Side-chain changes in a two-helix minibinder against a phage-related protein

The target, a phage-related protein from Pseudomonadota (possibly one domain of it), has the sequence: MPTNTLVVADVTVRQDSQGRFNLNDLHTAAGGLKKHQPSNWLRSEQAVDLIAELDIPGIPGVSRIRGRSGGTFVVKELVYAYAMWISPKFHLEVIRSYDRLATKGVAVHHTAAEDVLNDPLKYMGAILDQARELQVM

The 71-residue starting binder has the sequence: SLEELEAALKRLKAQRAIYKIVKQIMLEDIEKEENPKNKKRGEEFLEALEKSHIEFMKDYLEEIRKEFLGQ

Predicted complex (target, then binder):
């Protein structure tokens, strides 16, 4: 298999030969909103400064590849930062995770989010389908 | 409105997709980790992150319920 991919939520996030992640694919997986275009984030002072901080000789944090299989490929730290930039809620999830570990530790059995959230998500989907049929406002 | 409900559900789907992608990246790092202490630290952080994600998703679903049901 010549292509490395990460498949999540019906969207493939491509990886390059160095294991860096295609930021354009992540953008698509996260809803593809125009305001969240990766180029907008990469031009921001925050992203520029973070990339400069990641500058380790011989290990580029960002790689741009032209062509049909191309895009902007970034190291995992920039994936996390981009995710936090497009989603303030995810950003808070990360902050609270750190605070929880710093103040309390983790003593709770791991419960997968899929096991807890799938039923509520199916319920919300059914509400949408019913609302479309009845034109509820 | 129906359009507002659709937008809210798309944002919720996006939030879940973001979390799942990050979780998978972290799981792969944990799998490759050879130092038992570092491996455990990664597992503990991921557990904390998942708990936070569940809490935020429940709050988000409640916000959508209130908006759609008028409460």
């Amino acid at each position: 298999m010549p292509t490395n991919t990460l498949v999540v939520a019906d969207v493939t996030v491509r990886q390059d030969s160095q294991g860096r992640f295609n930021l354009n694919d992540l953008h698509t997986a996260a809803g593809g909103l125009k305001k969240h275009q990766p180029s907008n984030w990469l031009r921001s002072e925050q992203a520029v400064d973070l990339i400069a901080e990641l500058d380790i000789p011989g290990i580029p944090g960002v790689s741009r590849i032209r062509g049909r299989s191309g895009g902007t490929f970034v190291v995992k730290e920039l994936v996390y930062a981009y995710a936090m930039w497009i989603s303030p809620k995810f950003h808070l999830e990360v902050i609270r995770s750190y605070d929880r570990l710093a103040t309390k530790g983790v003593a709770v059995h791991h419960t997968a989010a899929e096991d807890v959230l799938n039923d509520p998500l199916k319920y919300m989907g059914a509400i949408l389908d019913q609302a479309r049929e009845l034109q509820v406002m | 409105s129906l359009e507002e409900l659709e937008a809210a559900l798309k944002r919720l789907k996006a939030q879940r997709a973001i979390y799942k992608i990050v979780k998978q990246i972290m799981l792969e790092d944990i799998e490759k980790e050879e130092n038992p202490k570092n491996k455990k630290r990664g597992e503990e952080f991921l557990e904390a992150l998942e708990k936070s994600h569940i809490e935020f998703m429940k709050d988000y679903l409640e916000e959508i319920r209130k908006e759609f049901l008028g409460q």

The site is largely helical. The binder's first helix runs from target L128 and R132 to a hydrophobic surface that includes target L26, Y80 and F90. Its second helix lies along target K89, E93, R96, S97 and R100. All structures and effects on binding described here come from prediction, so they are plausible estimates and have not been measured. Each mutant is compared with the parent sequence, the best design up to that point, which stays in place unless a change is said to be kept.

The first mutant, E63Q, leaves computed binding about the same. The glutamate in the second helix only grazes target K89, and glutamine finds no steady partner, so the charge appears to contribute little.

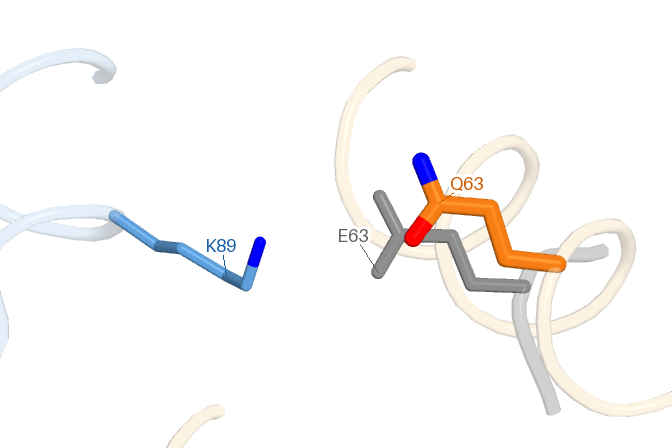
E63Q beside target K89, with the old side chain in gray, the new one in orange and target residues in blue. Dashes in these pictures mark polar contacts in a single prediction; some don't hold up in repeat predictions, and the text doesn't count them.

I25V, in the first helix, is also computed to be neutral. Isoleucine rests against target F21, V79 and Y80, while the shorter valine keeps both aromatic partners and trades V79 for K76. A smaller branched hydrophobe evidently covers this surface adequately.

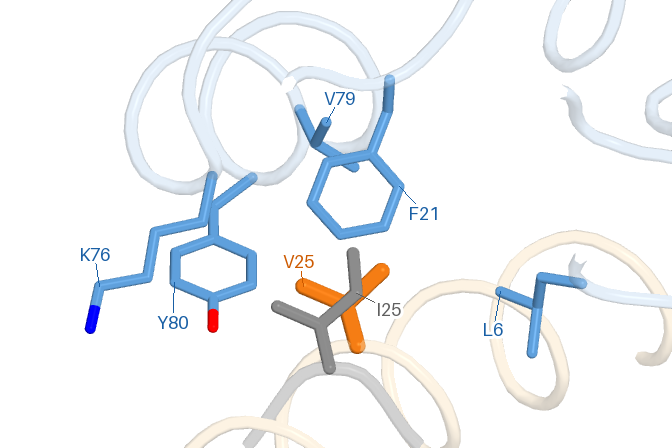
I25V among target F21, K76, V79 and Y80.

The second-helix mutant E50M/F56H is about as good a predicted binder as the parent sequence. Methionine removes a negative charge near target E114 but gives up a hydrogen bond to the backbone of target A113. Histidine exchanges phenylalanine's contacts with target L92 and R96 for one with K89 and a hydrogen bond to E93, while binder Q15 loses its own bond to E93. These gains and losses may cancel.

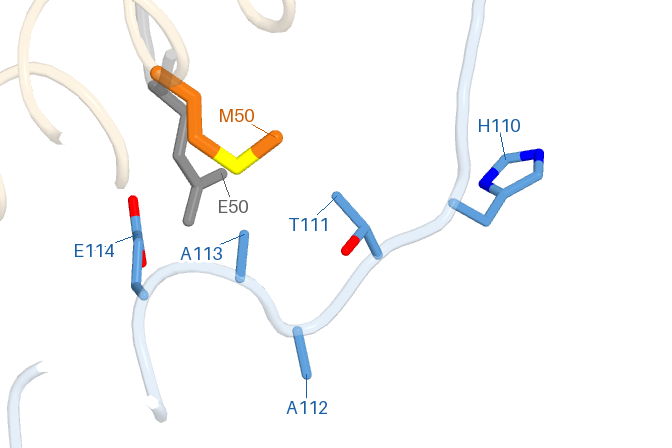
E50M near target A112, A113 and E114.

With I21F, computed binding holds steady. The ring retains the first helix's contacts with target V13 and L26 and also reaches V11, D25 and V79. There is room for an aromatic group here, but the wider contact brings no predicted gain.

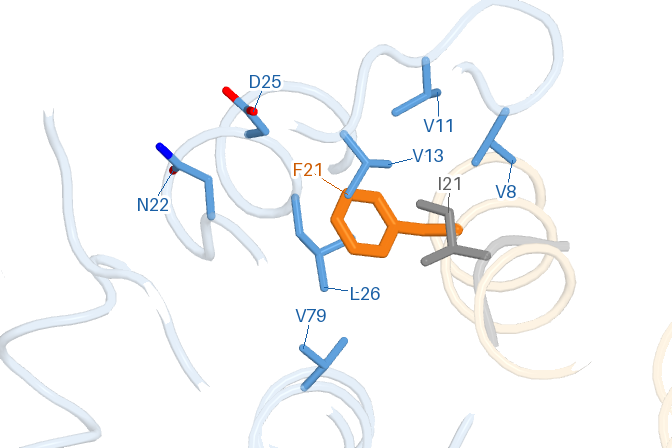
I21F with target V11, V13, D25, L26 and V79.

E50S/E55D makes little difference to computed binding. Serine drops the steady contacts that glutamate makes around target A112 and A113, which suggests they are dispensable. Aspartate, despite its shorter reach, preserves the salt bridge from binder position 55 to target R100.

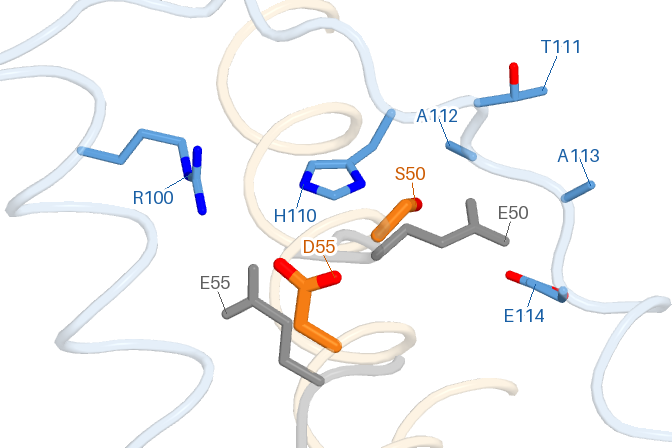
E50S and E55D with target R100 and the stretch from H110 to E114.

E6I is computed to be neither favorable nor unfavorable. Near the binder's N-terminus, glutamate lies against target L128 and pairs with R132, whereas isoleucine does neither. The pose shifts and binder L2, L5 and L9 also lose contacts, implying that this end of the first helix carries little weight.

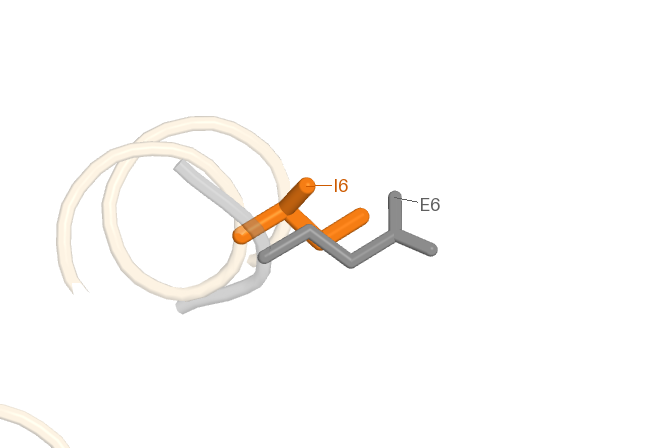
E6I, with the old binder laid onto the new pose and no target residue near enough to be drawn.

For R16E/F56Y, predicted binding is again essentially unchanged. Reversing the charge in the first helix removes a hydrogen bond to target N118 and contact with L121. Tyrosine touches only target K89, in place of L92, E93 and R96. Neither original side chain seems indispensable.

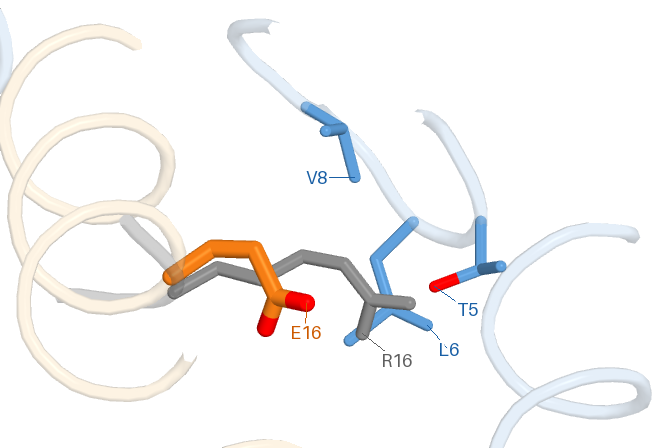
R16E with target T5, L6 and V8, the old binder laid onto the new pose.

S52Q leaves computed binding level. Serine, in the second helix, touches target E93 and hydrogen-bonds to S97. Glutamine spreads across target E93, R96 and S97 without that bond, and binder F56 moves from its former partners to target K89. The longer side chain may simply take over surface that its neighbor covered.

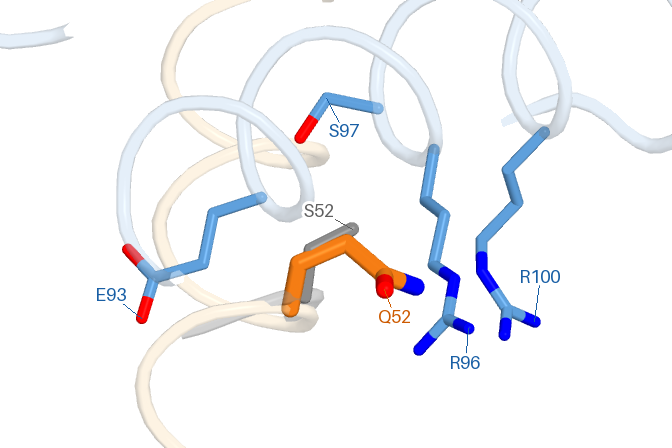
S52Q facing target E93, R96, S97 and R100.

A17G/E50I is a poorer predicted binder. Alanine in the first helix only brushes target V8, A9 and A29, and glycine brushes A29 alone. Isoleucine at binder position 50 has no steady contact, but neither does the tolerated serine, so the contacts offer little explanation. Glycine's tendency to destabilize helices is a plausible cause, although this pair cannot establish it.

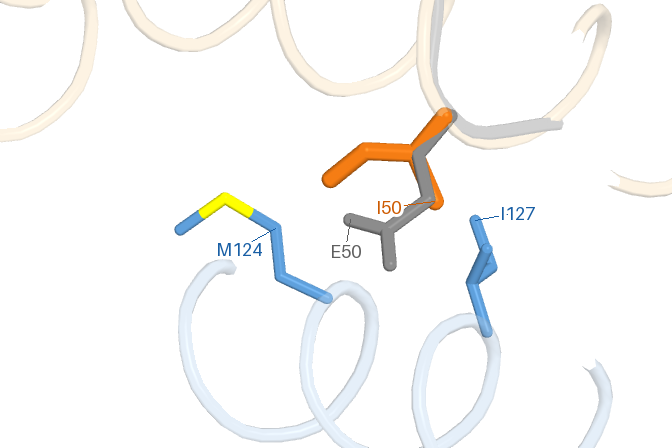
E50I with target M124 and I127, the old binder laid onto the new pose.

A17Q/E47W has no appreciable effect on computed binding. Glutamine adds a hydrogen bond to target D10, and tryptophan in the second helix settles against target V108, which glutamate scarcely reaches. Both positions lie at the rim of the interface, where exposure to water may limit the value of new contacts.

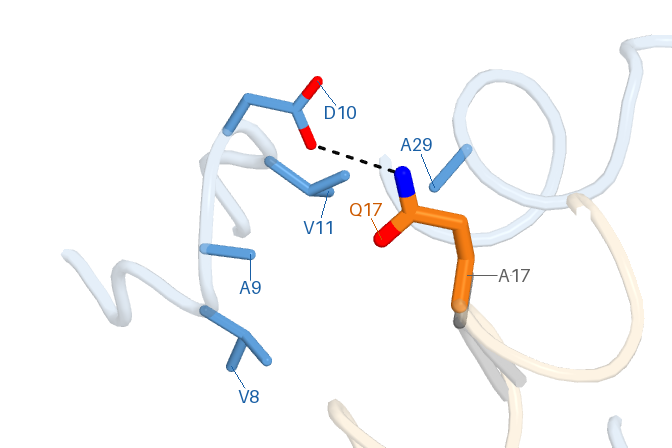
A17Q near target V8, A9, D10 and A29.

With I21L/V22Y, computed binding goes down sharply. No reliable pose is obtained, so the new contacts are unknown. In the parent sequence, binder I21 meets target V13 and L26, and binder V22 sits against target Y80 and F90. Since position 21 accepts phenylalanine, crowding by tyrosine at 22 is the likelier cause, though neither change is tested alone.

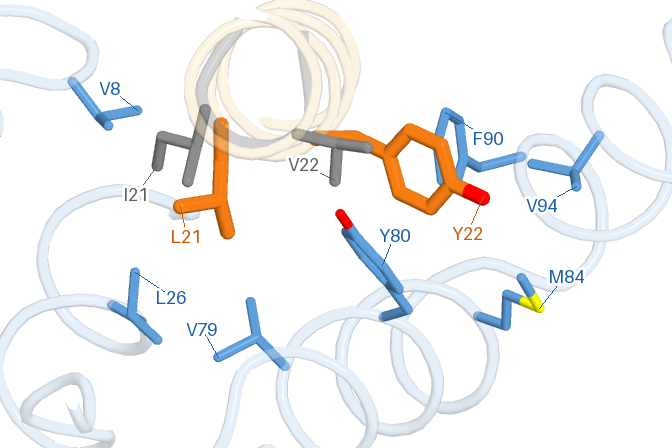
I21L and V22Y with target L26, V79, Y80 and F90.

I25F/F56K is computed to be strongly unfavorable, and its placement on the target is likewise uncertain. Phenylalanine may be too large for the space against target F21, V79 and Y80 that suits isoleucine or valine. Lysine replaces a hydrophobic ring with a positive charge near target K89 and R96, which could repel it. Either change, or both, may be responsible.

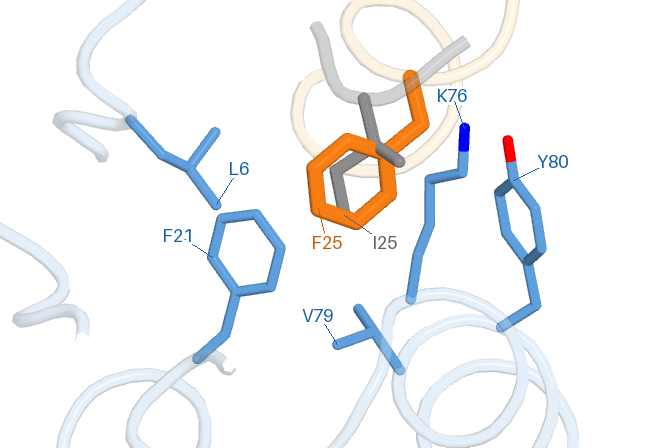
I25F with target L6, F21, K76, V79 and Y80.

E6D is a predicted binder on a par with the parent sequence. Aspartate keeps the negative charge but loses both the salt bridge to target R132 and the contact with L128. As with isoleucine at this position, the loss appears to cost little.

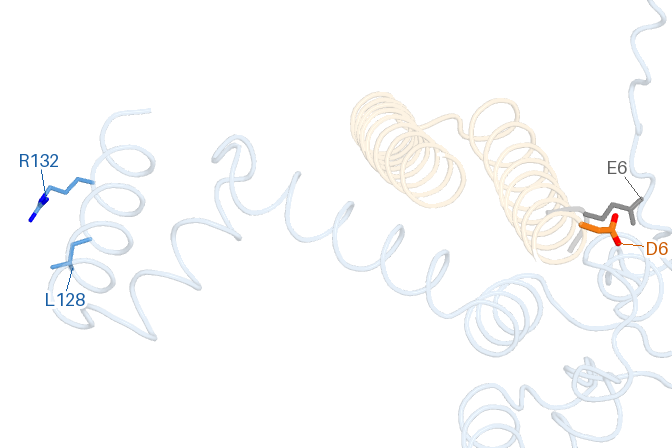
E6D beside target L128 and R132.

Computed binding goes down for E28R/H53M. Arginine in the first helix forms a hydrogen bond to target Q15, where glutamate has no steady contact. Methionine in the second helix touches target F90 and E93 but cannot reproduce histidine's hydrogen bond to E93, and the pose shifts. Losing that bond may matter, even though binder S52 now bonds to target E93, but the arginine cannot be excluded as the cause.

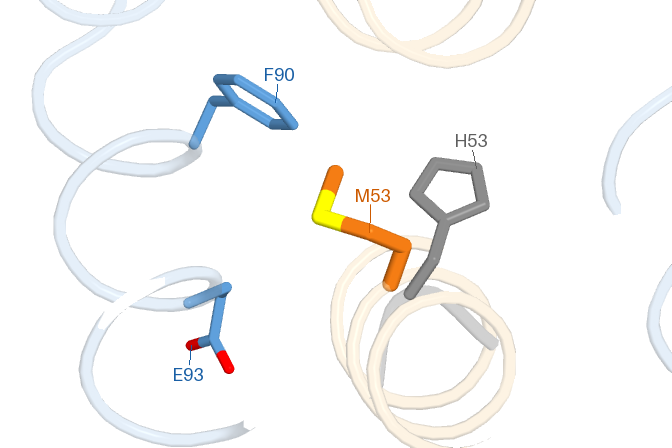
H53M with target F90 and E93, the old binder laid onto the new pose.

I25V/E50Q comes out neutral in computed binding. Valine again rests on target F21, K76 and Y80, and glutamine has no steady partner. The result agrees with I25V alone and suggests that removing the charge near target E114 gains little.

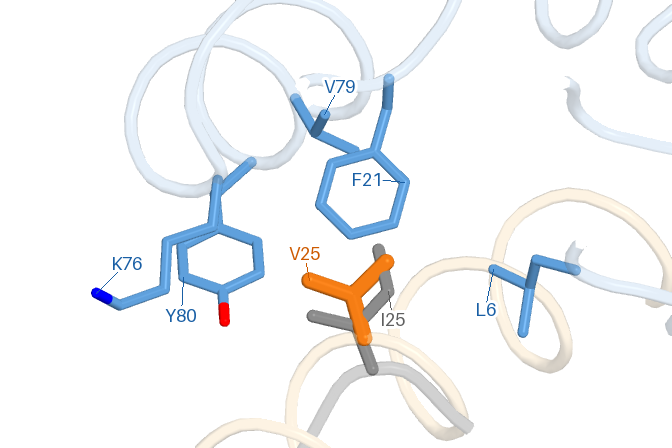
I25V against target F21, K76, V79 and Y80.

F56M is a better predicted binder and is kept in the parent sequence. Methionine retains contact with target L92 and E93 and exchanges R96 for K89. Elsewhere, binder R16 reaches target M124 and binder I54 reaches target P120, while the N-terminal leucines lose contacts. A flexible, uncharged chain may fit between these long target side chains more easily than the rings of phenylalanine, tyrosine or histidine.

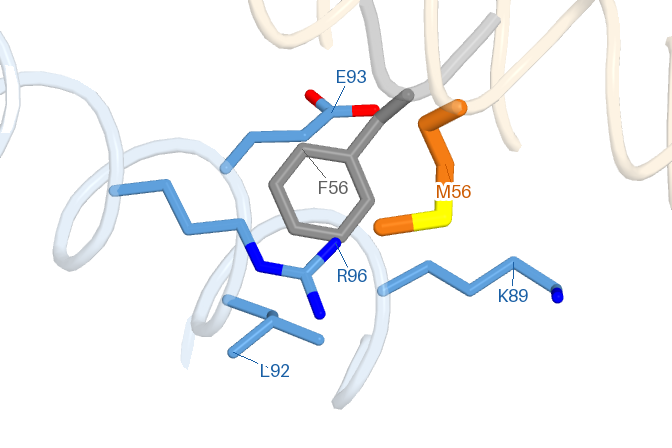
F56M among target K89, L92, E93 and R96.

On this new background, V22I/S52K is computed to be unfavorable. Isoleucine adds target A83 to valine's partners, Y80 and F90. Lysine gives up serine's hydrogen bond to target S97 and lies against E93 and R96, and binder E55 loses its salt bridge to target R100. Because glutamine at 52 drops the same hydrogen bond without penalty, a positive charge beside the target's arginines is a more plausible problem, as is extra bulk at 22.

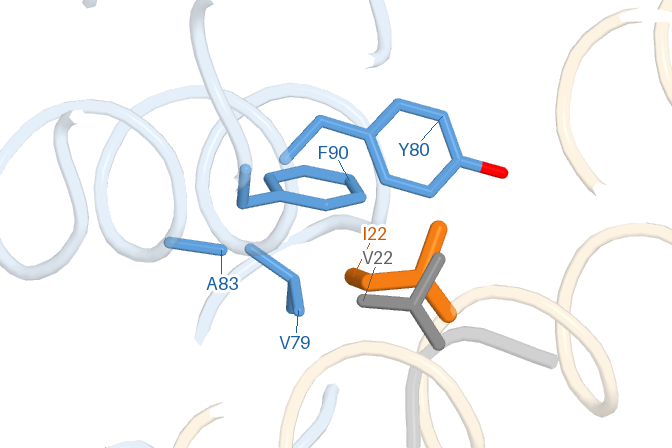
V22I with target V79, Y80, A83 and F90.

With A14I/S52T, computed binding goes up, and both changes are kept. In the first helix, isoleucine meets target L33 where alanine touches A30. Threonine preserves the hydrogen bond to target S97, adds one to R100 and lies against E93, R96 and S97. Binder Q15 also switches its hydrogen bonding from target S87 to E93. A larger hydrophobe at 14 and a hydroxyl with an added methyl at 52 both seem well suited, but their contributions cannot be separated.

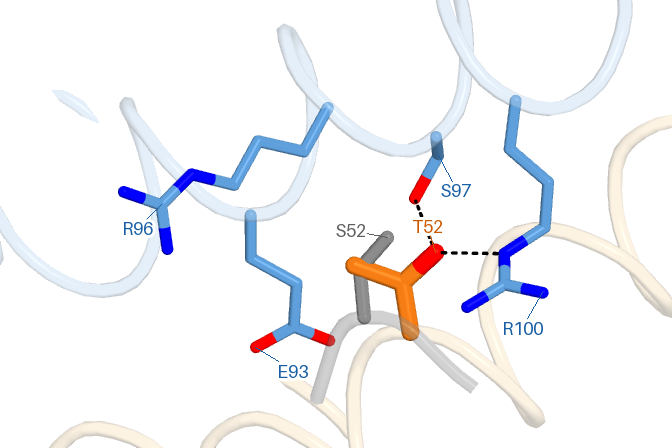
S52T with target E93, R96, S97 and R100.

Q15S, made in this updated parent sequence, is a poorer predicted binder. Glutamine extends from the first helix across target K89 and F90 and hydrogen-bonds to E93, whereas serine makes only glancing contact with them. The position appears to need length as well as polarity.

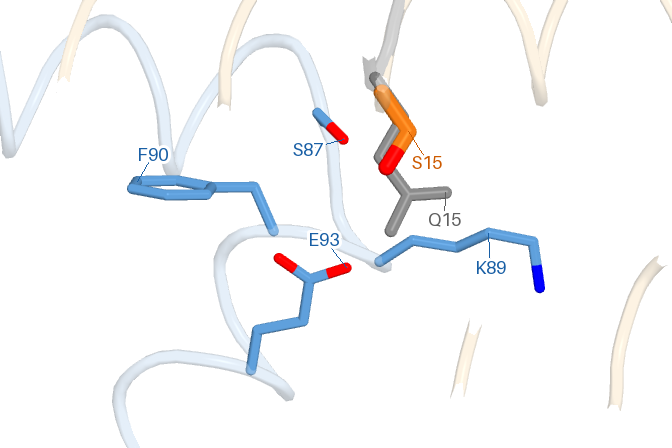
Q15S facing target S87, K89, F90 and E93.

The best design overall carries A14I, S52T and F56M. It is a far better predicted binder than the starting design, with a confidently modelled interface, and its sequence is: SLEELEAALKRLKIQRAIYKIVKQIMLEDIEKEENPKNKKRGEEFLEALEKTHIEMMKDYLEEIRKEFLGQ

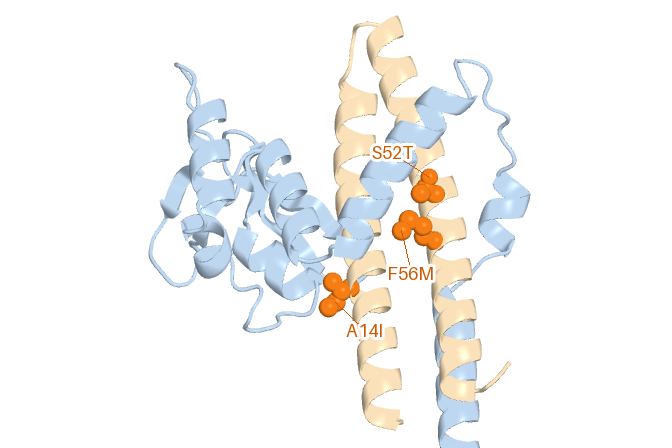
The final complex, with the target in pale blue, the binder in pale orange and the side chains that differ from the start as orange spheres.

The predictions favor a binder that covers the target's hydrophobic surface around L26, Y80, A83 and F90 with compact aliphatic side chains, as binder I18, I21, V22 and I25 do. Position 21 has room for a ring, but larger residues at 22 and 25 appear only in poorer predicted binders. Around target E93, S97 and R100, the favored binder residues are hydrogen-bonding ones, namely glutamine at 15, histidine at 53 and threonine at 52, with an acid retained at 55. Methionine at 56 is the one improvement shown by a single change, while isoleucine at 14 is supported only together with threonine at 52.

Binder positions 6, 16, 47 and 63 tolerate the changes tried, as 50 mostly does, and extra contacts at the rim bring no evident gain. The predictions argue against shortening binder Q15. Less certainly, because the evidence comes from paired changes, they also disfavor glycine at 17, the combination of arginine at 28 with methionine at 53, and lysine at 52 or 56, where the target already presents positive charges.